Target, a DUF4178 domain-containing protein from Gammaproteobacteria: MLIELEKARTRKNVVRIFREELDGPDSWSDGFVVDANEEMVLLQLVDDSVRLNGYQILFLEDISDFAHPAPFNDFQKRVLALREEDVADPEVDLDDLAVLLMDISEEYGLVTLHREEVEPDSCEIGRVIRADAVTYELEEIGSDARWFDDTFEYDLYDITRIEFGGAYEEALLMANEDMGEDSYELSDDYPDDDRAEDEQ

Starting design, a 73-residue minibinder: NEEEDELRAFAEERLQEIQQEFDDGNLSEDEALEALEQLNAQIEEMAEEFGDPAFGARLVVELTREFVAHILQ

The target site comprises helical residues Leu2, Ile3, Glu6, Lys7, Arg9, Thr10 and Arg11, strand residues Val34, Asp35 and Ala36, and loop residues Asn37, Glu38 and Asp95. The binder meets it with helices 2 and 3. All structures and binding effects described here are computational predictions, and none is measured experimentally. Each step edits the parent sequence, meaning the best binder design up to that point.

## Step 1: positions 68 and 72

Given Val68Ile and Leu72Arg, the model expects greatly diminished binding. In the parent sequence, these helix 3 residues lie along the target helix, Val68 against target Glu6 and Lys7, and Leu72 against target Thr10 and Arg11. The variant cannot be placed on the target with confidence. Arginine would bring a positive charge close to target Arg11, so repulsion is plausible, although the bulkier isoleucine may also contribute. Neither edit is kept.

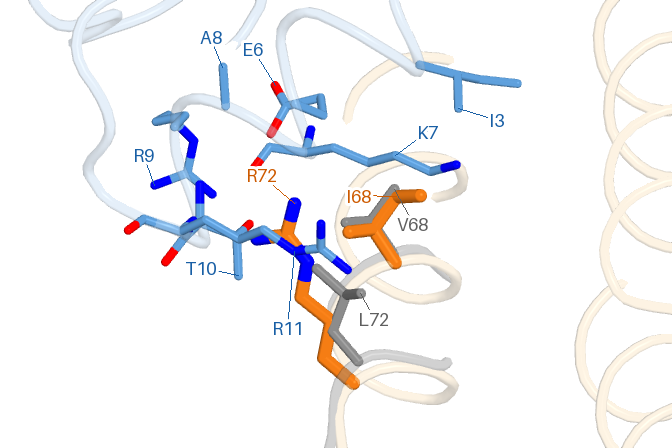
Val68Ile and Leu72Arg are laid onto the parent pose near target Glu6, Lys7, Thr10 and Arg11, with old side chains gray, new ones orange and target residues blue. In every panel, a dashed line is a polar contact in that particular model; only those that persist from model to model count as bonds in the text.

## Step 2: positions 61 and 68

Introducing Val61Leu and Val68Tyr sharply decreases predicted affinity. Binder Val61 rests against target Asn37, and Val68 against target Glu6 and Lys7. With both enlarged, no reliable complex emerges. The face of helix 3 may lie too close to the target to admit a longer branch or an aromatic ring, but the two effects cannot be separated. The parent sequence stands.

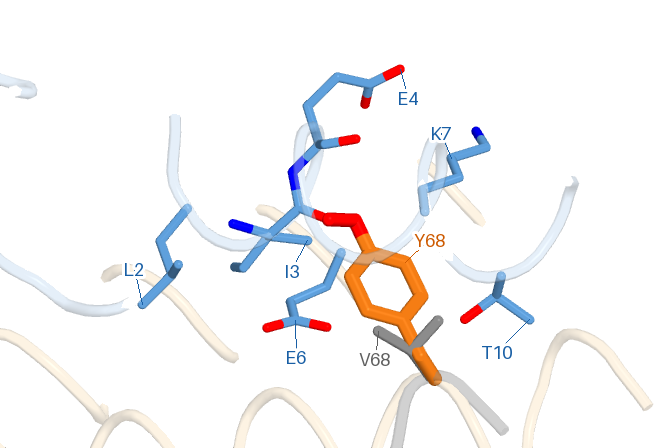
Val68Tyr is shown with target Ile3, Glu6, Lys7 and Thr10.

## Step 3: positions 60 and 61

The Val60Thr and Val61Ile variant is predicted to be a much worse binder than the parent sequence. The original valines sit against a target loop, Val60 at Glu38 and Val61 at Asn37. Threonine replaces a methyl group with a hydroxyl, while isoleucine adds a carbon. These modest changes leave the binding mode unresolved, which may reflect a close nonpolar fit against the loop. Both are discarded.

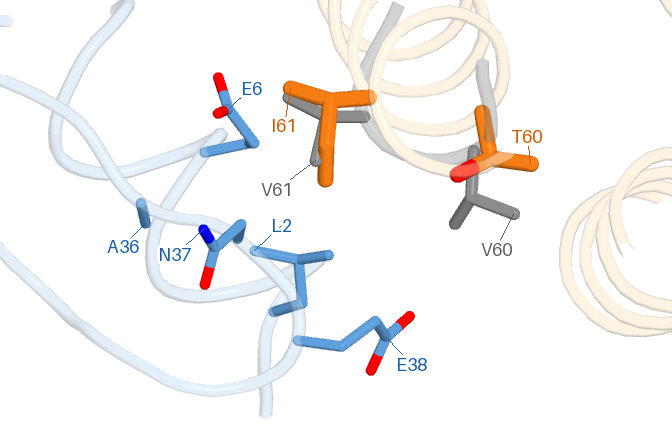
Val60Thr and Val61Ile are shown beside target Ala36, Asn37 and Glu38.

## Step 4: positions 37 and 60

With Glu37Arg and Val60Phe, binding is expected to be greatly diminished. Binder Glu37, on helix 2, only grazes target Ile3, whereas Val60 contacts target Glu38. The model finds no dependable arrangement for the variant. A phenyl ring could crowd the target loop, though the charge reversal at binder position 37 cannot be excluded as the cause. The parent sequence is retained.

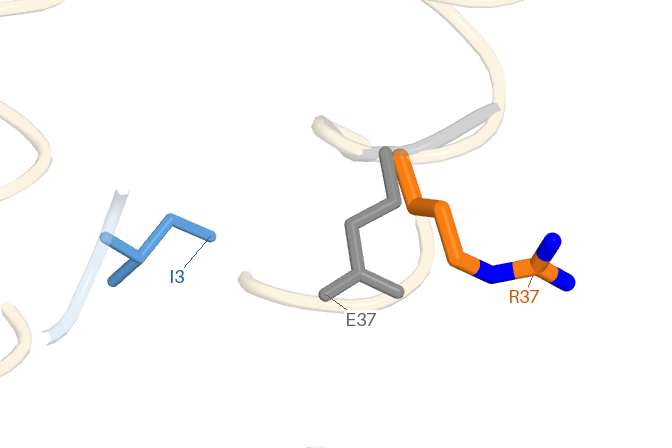
Glu37Arg is laid onto the parent pose near target Ile3.

## Step 5: positions 44 and 72

Introducing Glu44Lys and Leu72Asp increases predicted affinity. Binder Glu44, on helix 2, lies near target Glu38, which carries the same charge. Lys44 instead lies against that residue and forms a salt bridge with it. On helix 3, Asp72 gives up the leucine's contact with target Thr10 but keeps the one with Arg11, now with a salt bridge. Both edits complement the local target charge, a likely source of the gain, though their shares are unknown. The variant becomes the parent sequence.

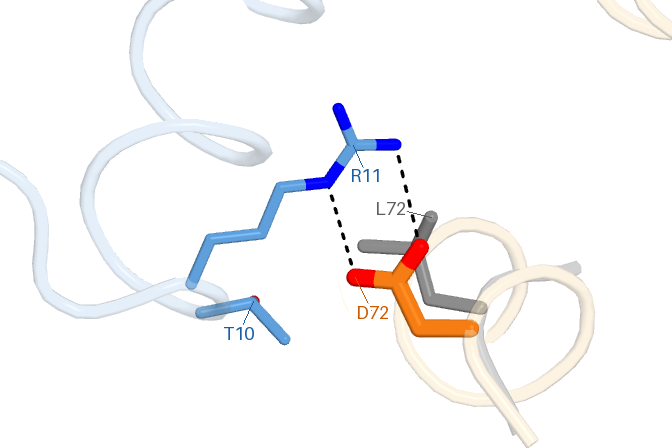
Leu72Asp is shown with target Thr10 and Arg11.

## Step 6: positions 50 and 64

The Phe50Ile and Thr64Val variant is a better predicted binder than the parent sequence. Binder position 50 has no persistent target contact with either side chain. Val64 touches target Leu2, Ile3 and Glu6, as Thr64 does in the parent, while binder Arg65 loses its packing against target Arg9. Replacing a hydroxyl with a methyl may suit the nonpolar target Leu2 and Ile3, but an indirect effect of Ile50 is also possible. Both edits are carried forward.

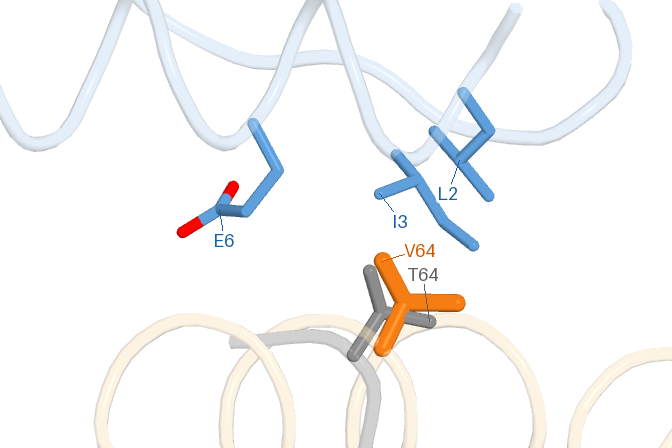
Thr64Val is shown with target Leu2, Ile3 and Glu6.

## Step 7: positions 64 and 72

Given Val64Thr and Asp72Leu, the model expects essentially unaltered binding. Both edits restore starting residues. Thr64 keeps target Leu2 and Ile3 but loses Glu6, and binder Arg65 again touches target Arg9. Leu72 exchanges the salt bridge to target Arg11 for packing along Lys7, Thr10 and Arg11, which may compensate. Neither Val64 nor Asp72 therefore appears essential, and the earlier gains may owe something to Lys44 and Ile50. The parent sequence keeps Val64 and Asp72.

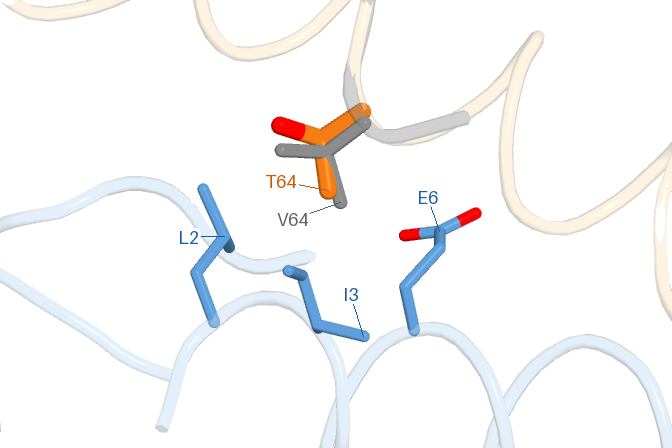
Val64Thr is shown with target Leu2, Ile3 and Glu6.

## Step 8: positions 48 and 65

Introducing Glu48Lys and Arg65Lys leaves predicted affinity about the same. Binder position 48 makes no lasting target contact before or after. Binder Arg65 forms salt bridges with target Glu6 and Asp35, but also lies near the positive target Arg9. Lys65 keeps the Asp35 bridge and still touches Glu6, while losing both the Glu6 bridge and the close approach to Arg9. The lost attraction and relieved repulsion may cancel. Binder Lys44 also stops packing against target Glu38. Neither edit is adopted.

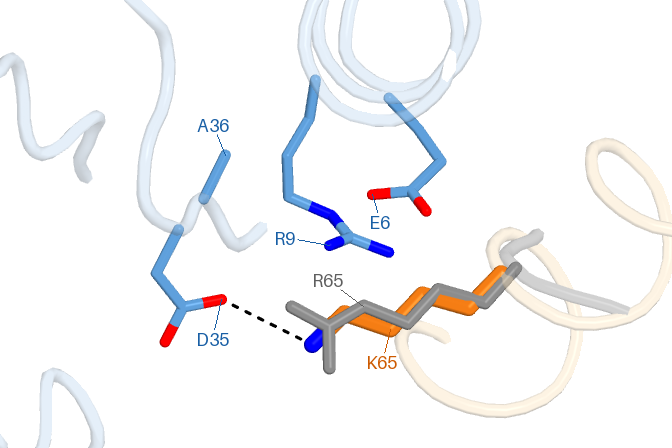
Arg65Lys is shown with target Glu6, Arg9 and Asp35.

## Step 9: positions 61 and 65

The Val61Met and Arg65Tyr variant is predicted to bind less well than the parent sequence. Met61 keeps target Asn37 and also reaches Leu2. Tyr65 still touches target Glu6 but, being uncharged, cannot replace the salt bridges to Glu6 and Asp35. Elsewhere, binder Asp72 gains a hydrogen bond to target Thr10, and binder Arg58 loses its packing against target Asp95. The missing positive charge is a plausible cause, although the larger methionine may share responsibility. The variant is set aside.

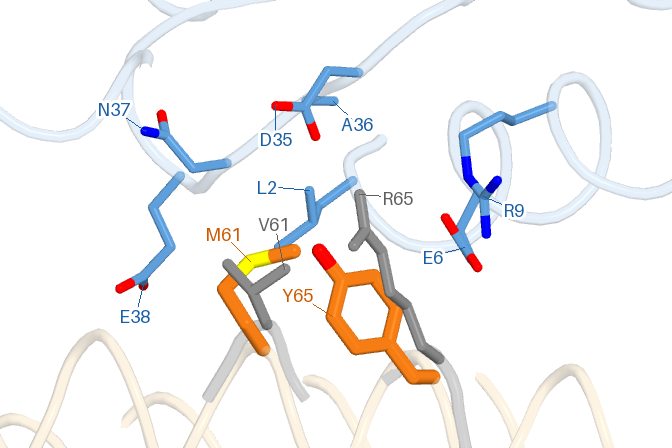
Val61Met and Arg65Tyr are shown with target Leu2, Glu6, Arg9, Asp35 and Asn37.

## Step 10: positions 61 and 71

With Val61Phe and Ile71Val, the model expects greatly diminished binding. Binder Val61 contacts target Asn37, while Ile71 only brushes target Lys7. No trustworthy placement is obtained for the variant. Leucine, isoleucine, methionine and phenylalanine at position 61 have each accompanied a predicted loss, suggesting limited room there, though always alongside another edit. The parent sequence stands.

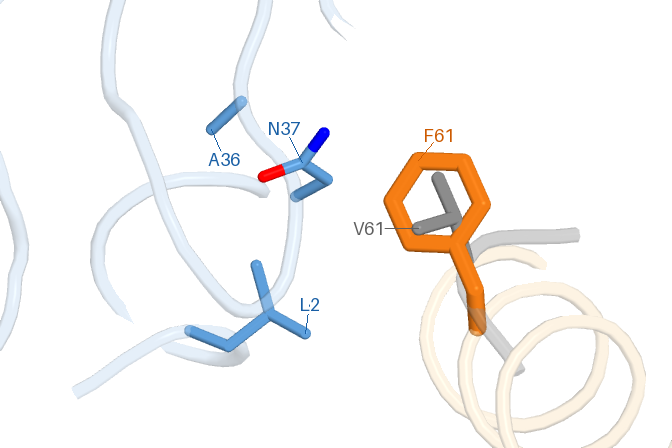
Val61Phe is shown with target Leu2, Ala36 and Asn37.

## Step 11: positions 61 and 65

Introducing Val61Thr and Arg65Lys leaves predicted affinity largely unchanged. Threonine is close to valine in size and shape, and it preserves the contact with target Asn37. Lys65 again keeps the salt bridge to target Asp35 and loses the one to Glu6. Size thus seems to matter more than polarity at binder position 61. The edits are not carried forward.

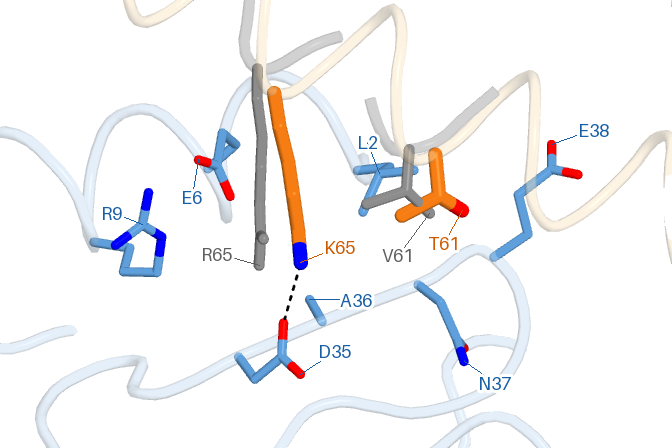
Val61Thr and Arg65Lys are shown with target Glu6, Arg9, Asp35 and Asn37.

## Step 12: positions 58 and 72

The Arg58Tyr and Asp72Arg variant is a far worse predicted binder than the parent sequence. Binder Arg58 lies against the acidic target Asp95, and Asp72 forms a salt bridge with target Arg11. The edits remove both complementary charges, and the bound arrangement becomes uncertain. As in step 1, arginine at position 72 would face a target arginine, making repulsion a reasonable but unisolated explanation. Both edits are dropped.

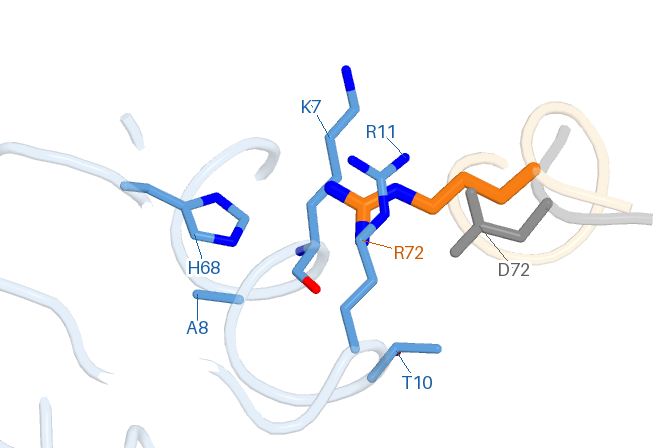
Asp72Arg is laid onto the parent pose near target Lys7, Thr10 and Arg11.

## Step 13: positions 33 and 72

Given Leu33Ile and Asp72Glu, the model expects improved binding. Ile33, on helix 2, maintains the leucine's nonpolar contact with target Ile3. Glu72 preserves the salt bridge to target Arg11 and adds packing against Thr10 and Arg11. Its extra methylene may let it combine the reach of leucine with the charge of aspartate, although a better fit of Ile33 could also contribute. This variant becomes the parent sequence.

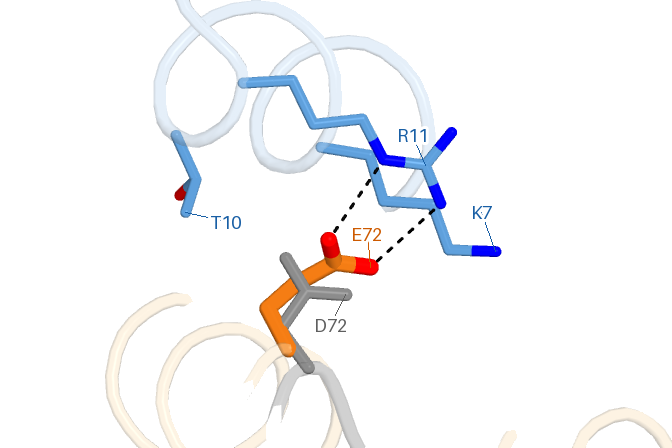
Asp72Glu is shown with target Lys7, Thr10 and Arg11.

## Step 14: positions 29 and 68

Introducing Glu29Trp and Val68Ile decreases predicted affinity. Binder Glu29, on helix 2, forms a salt bridge with target Lys7, which Trp29 replaces with packing alone. Ile68 keeps target Glu6 and Lys7 and extends to Thr10. The lost charge pair may outweigh the added surface, or isoleucine may fit less comfortably, since both variants containing it fare worse. The parent sequence is retained.

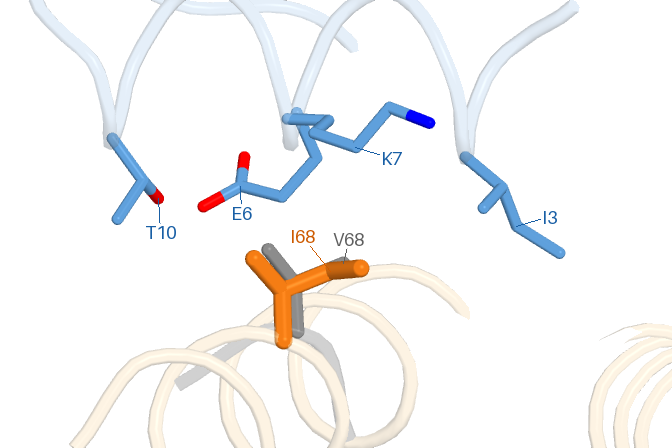
Val68Ile is shown with target Glu6, Lys7 and Thr10.

## Step 15: positions 57 and 61

The Ala57Ser and Val61Thr variant is predicted to bind about as well as the parent sequence. Binder Ala57 has no consistent target contact, whereas Ser57 forms a hydrogen bond with target Glu38. Thr61 again preserves the contact with target Asn37. The new bond brings no evident gain, perhaps because it merely replaces bonds to water. Neither edit is kept.

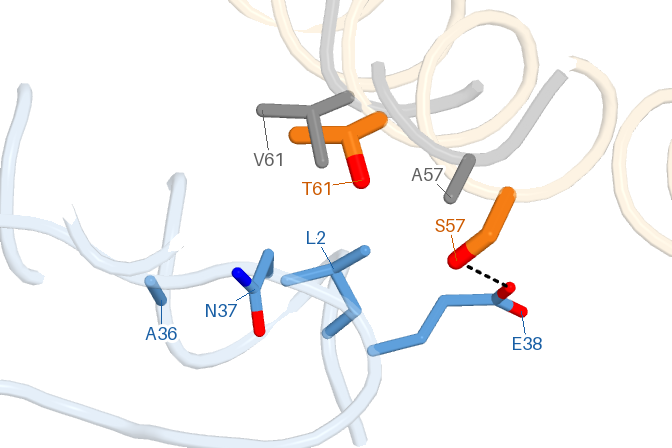
Ala57Ser and Val61Thr are shown with target Asn37 and Glu38.

## Step 16: positions 47 and 65

With Ala47Gly and Arg65Lys, binding is expected to be essentially unaltered. Neither alanine nor glycine at binder position 47 maintains a target contact. Lys65 once more touches target Glu6 and pairs with Asp35, without the arginine's Glu6 salt bridge or proximity to target Arg9. Similar outcomes with three different partner edits suggest that either positive residue serves here. The parent sequence stands.

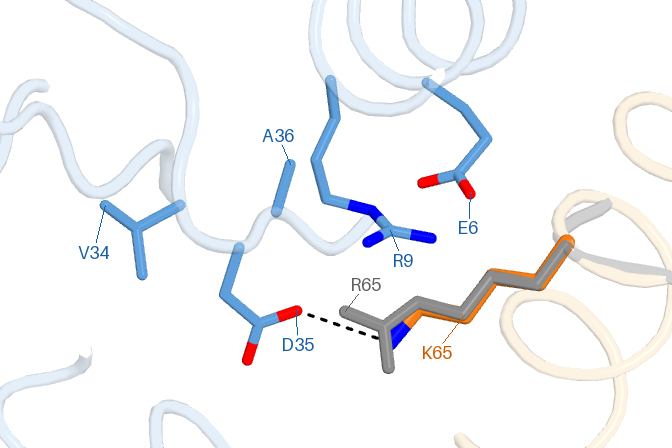
Arg65Lys is shown with target Glu6, Arg9 and Asp35.

## Resulting design and target preferences

The best design overall is the variant from step 13: NEEEDELRAFAEERLQEIQQEFDDGNLSEDEAIEALEQLNAQIKEMAEEIGDPAFGARLVVELVREFVAHIEQ

It differs from the start by Leu33Ile, Glu44Lys, Phe50Ile, Thr64Val and Leu72Glu. It is predicted to bind far better than the starting design, and its interface is modelled with confidence.

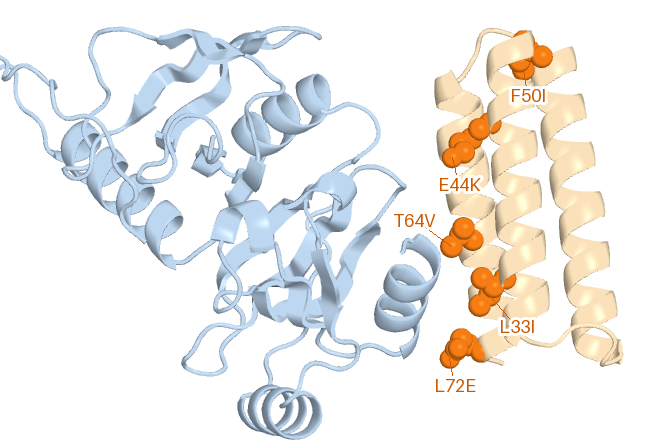
The whole final complex is shown with the target pale blue, the binder pale orange and side chains that differ from the start as orange spheres.

The predictions favor compact side chains along the middle of binder helix 3: Val60 against target Glu38, valine or threonine at 61 against Asn37, Val64 against Leu2, Ile3 and Glu6, and Val68 against Glu6 and Lys7. Threonine also appears tolerable at 64. On helix 2, an aliphatic residue at 33 covers target Ile3.

Around these, the predictions favor complementary charges. Binder Glu29 pairs with target Lys7, Lys44 with Glu38, arginine or lysine at 65 with Asp35, and Glu72 with Arg11, while Arg58 lies against Asp95. Leucine at 72 also appears workable.

The predictions disfavor larger side chains at binder positions 60, 61 and 68, arginine at 72, and aromatic replacements for the charges at 29, 58 and 65. The variant with threonine at 60 also fares poorly. Because every step pairs two edits, these preferences are inferences from combined effects.